Designing a minibinder against a bacterial ABC transporter periplasmic protein

The target is the periplasmic protein of a bacterial ABC transporter. Its site combines loops, strands and helices, and is rich in aromatic and basic side chains.

The target sequence is: MSDRLKAIPAEKRVRAYMANPELTTYGSGKYTGLMMAHAGAVNVAASTIQGFKTVAMEQVIAWNPQVIFVQDRYPSVVNEIMTSPQWQVIDAVKYHRVYLMPDYAKAWGYPMPEAMGIGELWMAKKLYPQKFTDVDMRKVADDWYQRFYRTHYQGID

The starting binder, 63 residues with two helices, is: SLSPRERERLMRELRRLLQRIFEIFNEIDRADLEDNDELSRELEEEMERLQEEARQIMERLMQ

All structures and shifts in binding described here come from computation, not experiment. Each mutant is compared with the template, the best design so far. Changed residues belong to the binder, and the partners they touch belong to the target.

We begin with Arg7Asn and Leu33Met, at opposite ends of the first helix. Arg7 hydrogen-bonds to the Phe148 backbone and lies against the like-charged Arg150, while Leu33 rests on Phe52 and Lys53. The mutant ranks far lower. It cannot be placed reliably on the target, so the cause is unclear.

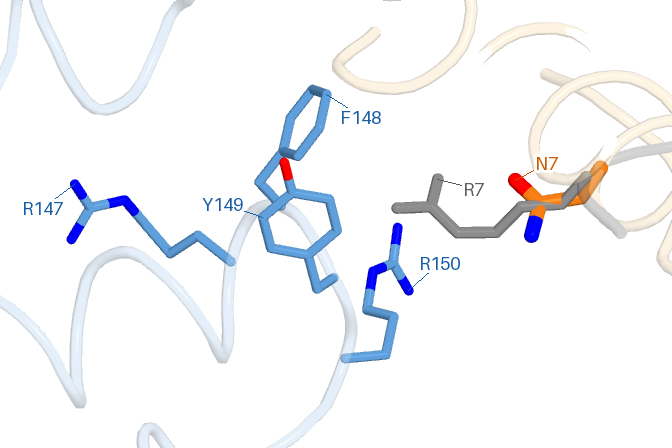
Arg7Asn overlaid on the template's pose near Phe148 and Arg150, with old side chains gray, new ones orange and target residues blue. Throughout, dashed lines are the polar contacts of just the one model drawn; only those that persist from model to model count as bonds in the text.

Next come Asp29Asn and Glu59Ala. Asp29 hydrogen-bonds to Tyr26 and leans on its ring and Phe52; Glu59 has no regular partner. The pair is predicted to stabilize the complex and becomes the template. Asn29 keeps the same contacts, Ala59 adds none, and binder Asn26 loses its bond to Arg73. The contacts offer no explanation, though a neutral amide may suit these aromatic surroundings.

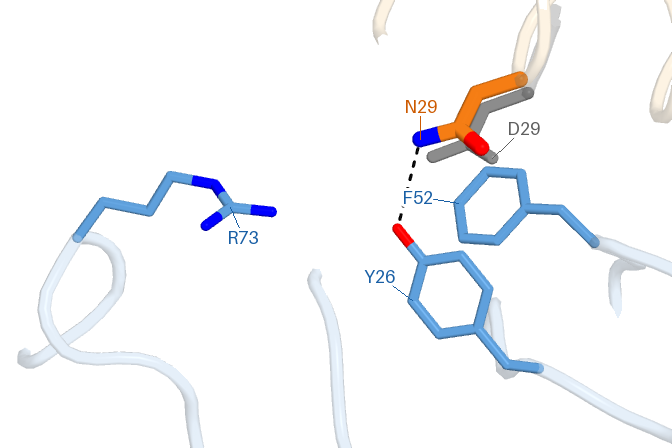
Asp29Asn beside target Tyr26, Phe52 and Arg73.

Phe25Tyr, Asn29Ser, Leu33Tyr and Arg55Asn arrive together. Phe25 lies against Tyr26 and Trp108, Asn29 and Leu33 share Phe52, and second-helix Arg55 touches Met112 and pairs with Glu114. This combination ranks much lower. The binder docks differently, with Tyr25 at Tyr31 and Lys106, Ser29 bonded to Arg73, and Tyr33 to Thr24. Disturbing the contacts around Tyr26 may have let it slip.

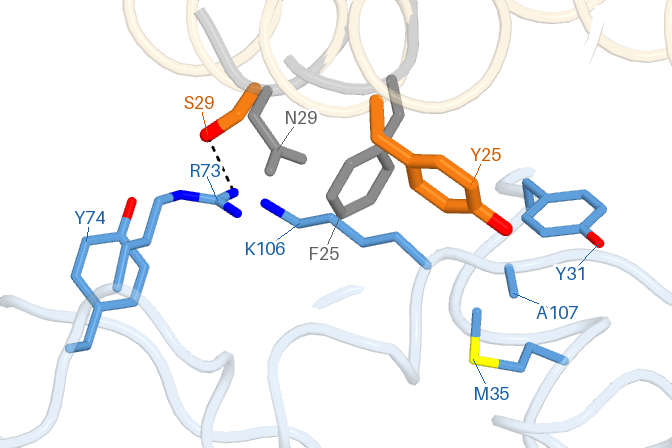
Phe25Tyr and Asn29Ser near target Tyr31, Arg73 and Lys106, with the old binder overlaid on the new pose.

Another mutant carries Leu18Val, Phe25Lys, Asp32Glu and Ala54Gly. Leu18 touches Tyr110, Phe25 sits among aromatics, and Ala54 grazes Met112. Asp32 forms a salt bridge with Lys30 and hydrogen bonds with Phe52 and Lys53, both involving backbone. Severe destabilization is predicted, and no dependable arrangement emerges. Lost hydrophobic surface and a helix-weakening glycine are plausible causes.

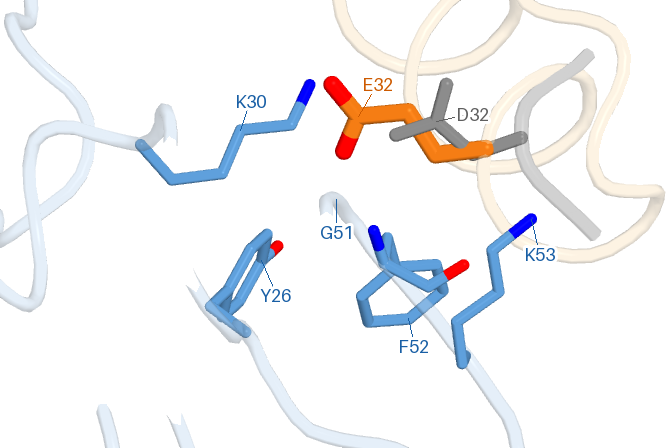
Asp32Glu overlaid on the template's pose by target Lys30, Phe52 and Lys53.

Leu18Ile, Phe25Met, Asn29Gln and Arg55Lys alter the residues facing Tyr110, Trp108, Tyr26 and Glu114, respectively. The result ranks lower. Ile18 shifts to Met112, Met25 trades Tyr26 for Tyr31, and Lys55 finds no lasting partner. Gln29 retains its hydrogen bond, but these chemically similar replacements apparently fit less well together.

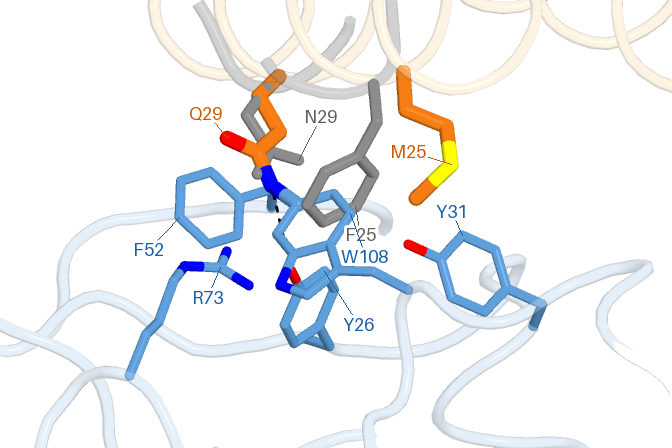
Asn29Gln and Phe25Met around target Tyr26, Phe52 and Trp108.

On the second helix, Glu44Asp shortens the partner of Lys30, and Met58Arg replaces a residue nestled against Met112 and Phe148. The pair is predicted to destabilize the complex greatly. The binder's placement is uncertain, but a charge in that hydrophobic patch could be costly, as could the acid's shorter reach.

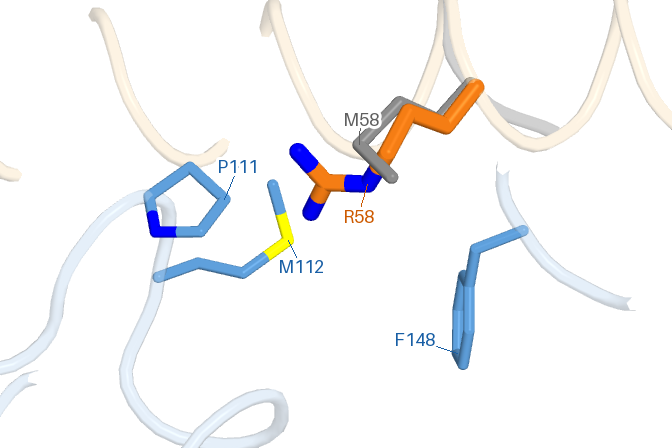
Met58Arg overlaid on the template's pose at target Pro111, Met112 and Phe148.

Met11Gln is then combined with Gln51Arg. Met11 has no steady contact in this template; Gln51 hydrogen-bonds to the Gly109 and Pro111 backbone and touches Met112. The mutant falls below the template in rank. Gln11 only brushes Phe148, while Arg51 bonds to the Trp108 backbone and meets Tyr31 and Pro111. Either change could be responsible.

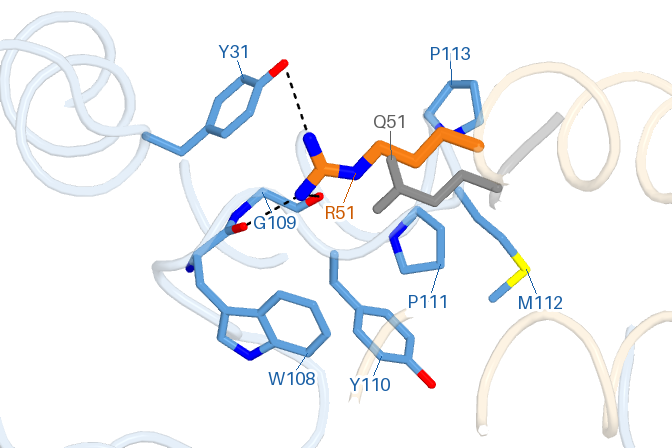
Gln51Arg near target Tyr31 and the Trp108 to Pro113 stretch.

Gln51Arg returns with Leu18Phe, Phe22Asp and Arg55Gly, replacing residues that contact Gly109, Tyr110, Trp108 and Glu114, respectively. This set ranks higher, and all four changes enter the template. Phe18 spreads across Trp108, Tyr110 and Pro111. Asp22 pairs with Arg73 and hydrogen-bonds to Trp108, while Arg51 bonds to the Trp108 and Gly109 backbone. Binder Asn26 also regains Arg73. Fuller coverage of the Trp108 loop probably outweighs the salt bridge lost at 55, though no change is isolated.

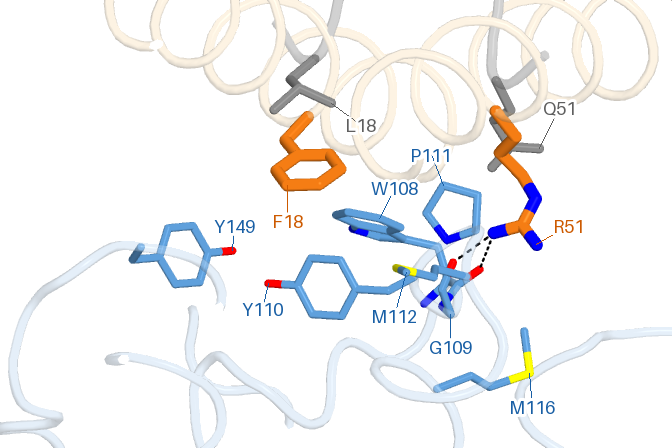
Gln51Arg and Leu18Phe around target Trp108, Gly109, Tyr110 and Pro111.

Now consider Asp22Glu, Phe25Leu, Arg51Glu and Leu61Glu. Asp22 and Arg51 hydrogen-bond to the Trp108 loop, Phe25 covers Tyr26, Ala107 and Trp108, and Leu61 touches Phe148. The ranking drops steeply. Glu22 keeps the Arg73 salt bridge, but those loop hydrogen bonds vanish, Leu25 reaches only Trp108, and Glu61 puts charge against Phe148. Each may contribute.

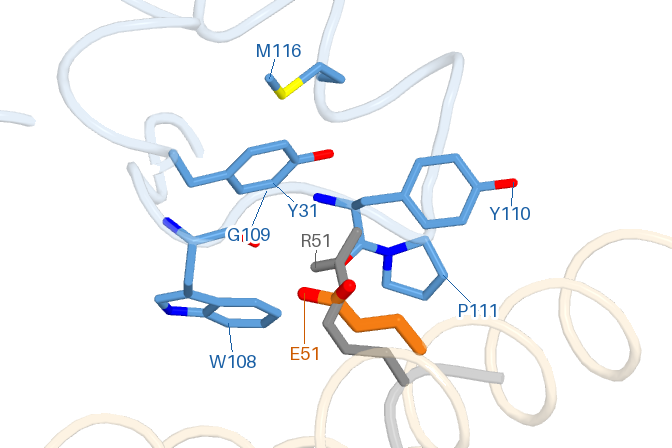
Arg51Glu near target Trp108, Gly109 and Pro111.

Met11Gln is paired with Met47Phe. Met11 now rests on Phe148 and Tyr149, whereas Met47 has no consistent partner. The prediction is a less stable complex. Phe47 reaches Trp108 and Gln11 adds Arg150, but binder Arg7 and Asp32 lose their bonds to the Phe148 and Phe52 backbone, which may outweigh the gains.

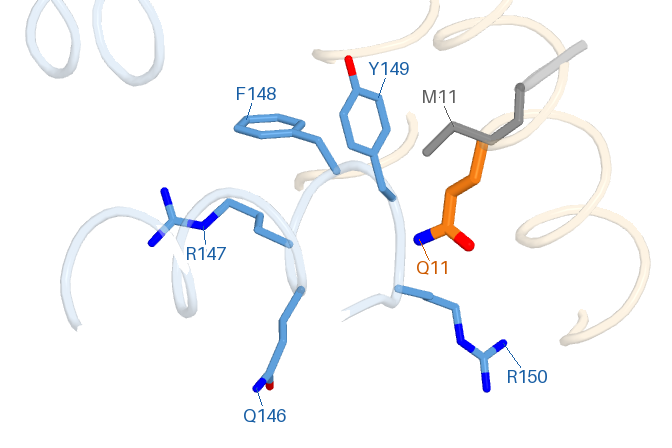
Met11Gln alongside target Phe148, Tyr149 and Arg150.

Arg7Gln and Phe25Glu change the partner of the Phe148 backbone and the ring between Tyr26 and Trp108. Together they rank lower. Gln7 bonds to Arg150 instead, and Glu25 to Tyr26 and Arg73. These polar contacts seem not to repay the lost aromatic packing and backbone bond.

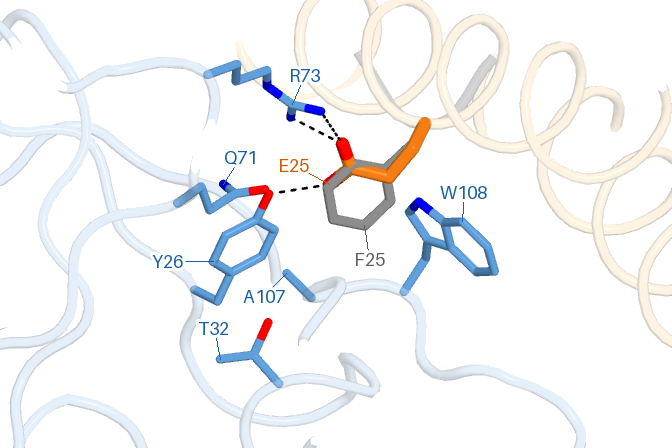
Phe25Glu among target Tyr26, Arg73 and Trp108.

Asn26Leu replaces a hydrogen-bonding partner of Arg73, and Met47Phe again replaces a residue without steady contact. Stabilization is predicted, and both are carried forward. Leu26 lies along Arg73, whose long side chain offers nonpolar surface, and Phe47 meets Trp108. Added packing is the likely benefit, and it casts suspicion on Gln11 in the earlier pairing with Phe47.

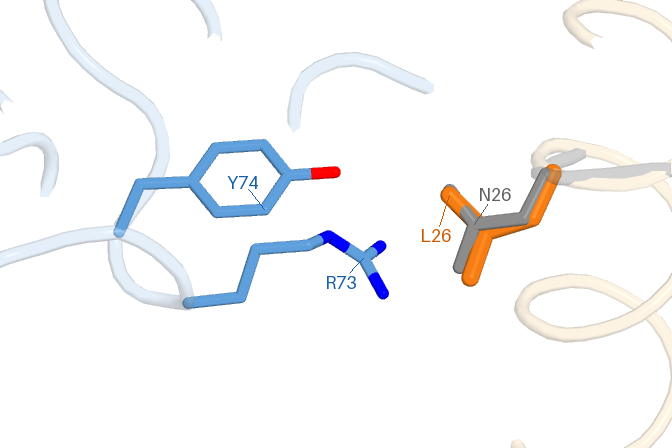
Asn26Leu next to target Arg73 and Tyr74.

Asp32Gly, Leu33Ile, Ser40Asp and Glu44Lys cluster around the binder's turn. Asp32 and Glu44 pair with Lys30, Ser40 grazes it, and Leu33 covers Thr24, Phe52 and Lys53. The mutant ranks far below the template. Its position is unresolved, but removing both salt bridges and bringing a lysine toward Lys30 is probably unfavorable.

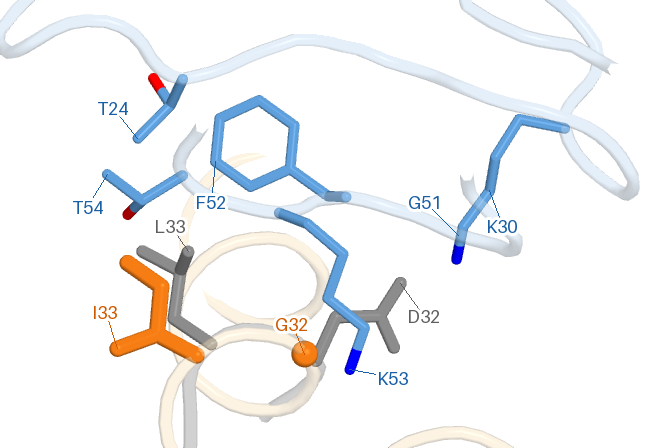
Asp32Gly and Leu33Ile overlaid on the template's pose by target Lys30, Phe52 and Lys53.

With Asp22Glu, Asp32Tyr, Leu33Phe and Gly55Glu, the affected contacts are the salt bridges to Arg73 and Lys30, the packing on Phe52, and a light touch on Pro111. A large loss of stability is predicted. The binder relocates: Glu22 meets Tyr110, Tyr32 meets Gln50 and Lys53, Phe33 loses contact, and Glu55 approaches the like-charged Glu120. Perhaps the bulky rings cannot fit the original arrangement.

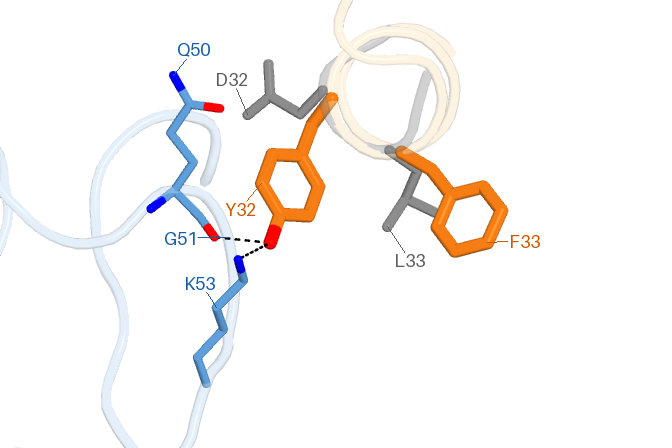
Asp32Tyr and Leu33Phe near target Gln50, Gly51 and Lys53, with the old binder overlaid on the new pose.

Met11Gln, Phe25Gln, Asp35Gly and Glu42Arg follow. Met11 touches Tyr149, Phe25 holds its aromatic niche, loop residue Asp35 pairs with Lys53, and Glu42 has no regular partner. This mutant ranks lower. Gln11 bonds to the Arg147 backbone and Gln25 to Tyr26 and Arg73, but the Lys53 salt bridge and binder Arg7's contacts disappear. Again, new hydrogen bonds appear insufficient compensation.

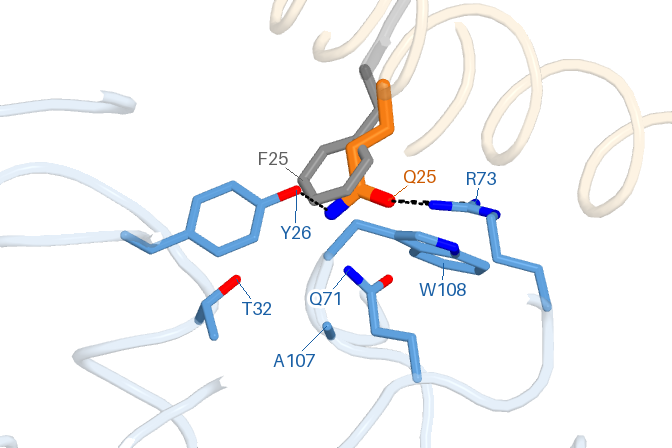
Phe25Gln among target Tyr26, Arg73 and Trp108.

Leu26Val shortens the side chain on Arg73, while Met58Gln replaces one touching Pro111, Met112 and Phe148. The pair is predicted to destabilize the complex sharply. Val26 still meets Arg73, but Gln58 loses Phe148, and binder Arg7 and Asp32 lose backbone hydrogen bonds. As with Arg58, polarity in this patch is a plausible culprit.

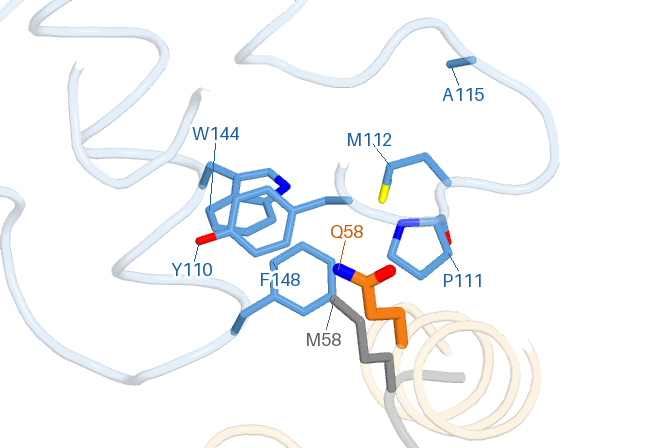
Met58Gln near target Pro111, Met112 and Phe148.

Asn29Ser, Asp32Glu, Phe47Met and Met62Tyr span the interface. The old residues contact Tyr26, the Lys30 and Phe52 region, Trp108, and the Met112, Trp144 and Phe148 patch, respectively. The mutant ranks much lower. Ser29 keeps its hydrogen bond, but Glu32 loses Lys53, Met47 leaves Trp108, and Tyr62 exchanges Trp144 for Glu114 and Arg147. These losses may add up.

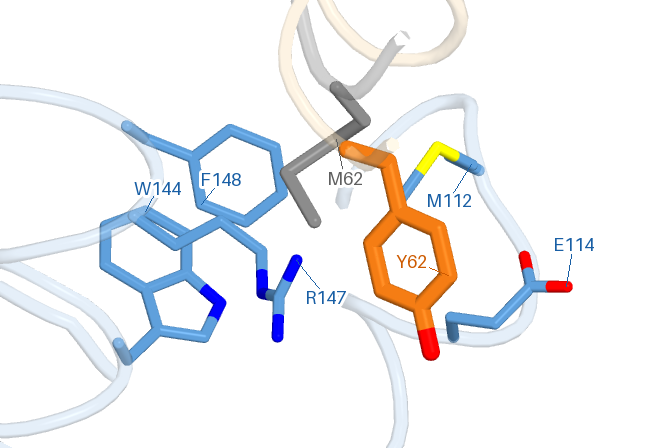
Met62Tyr near target Met112, Trp144, Arg147 and Phe148.

The best design carries Leu18Phe, Phe22Asp, Asn26Leu, Asp29Asn, Met47Phe, Gln51Arg, Arg55Gly and Glu59Ala. It ranks far higher than the start, with a confidently predicted interface.

Its sequence is: SLSPRERERLMRELRRLFQRIDEIFLEINRADLEDNDELSRELEEEFERLREEAGQIMARLMQ

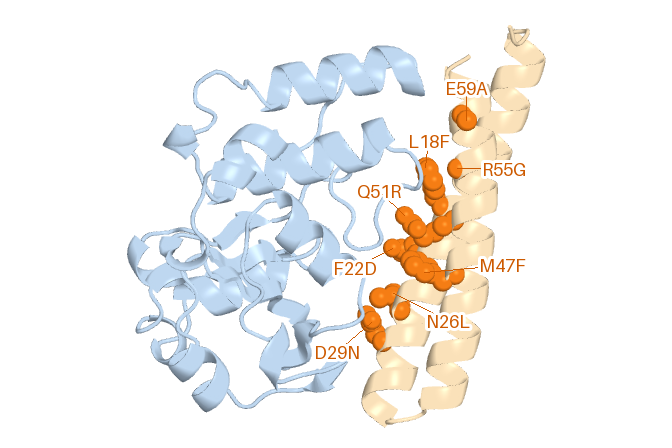
The final complex, target pale blue and binder pale orange, with side chains that differ from the start as orange spheres.

The predictions favor phenylalanines at binder positions 18, 25 and 47 around the target's Trp108, with Arg51 bonding to that loop's backbone. Target Arg73 is well served by a short acid at 22 and leucine at 26, and target Tyr26 by asparagine at 29. At one end, binder Asp32, Asp35 and Glu44 complement target Lys30 and Lys53, while Leu33 covers Phe52. At the other, binder Met11, Leu14, Met58, Leu61 and Met62 provide nonpolar surface for the patch around target Phe148, whose backbone bonds to Arg7.

Because the changes came in groups, individual preferences remain inferences. The predictions argue against replacing Phe25, putting polar residues at 11, 58 or 61, enlarging 32 and 33, or stripping away the acids that face the target's lysines.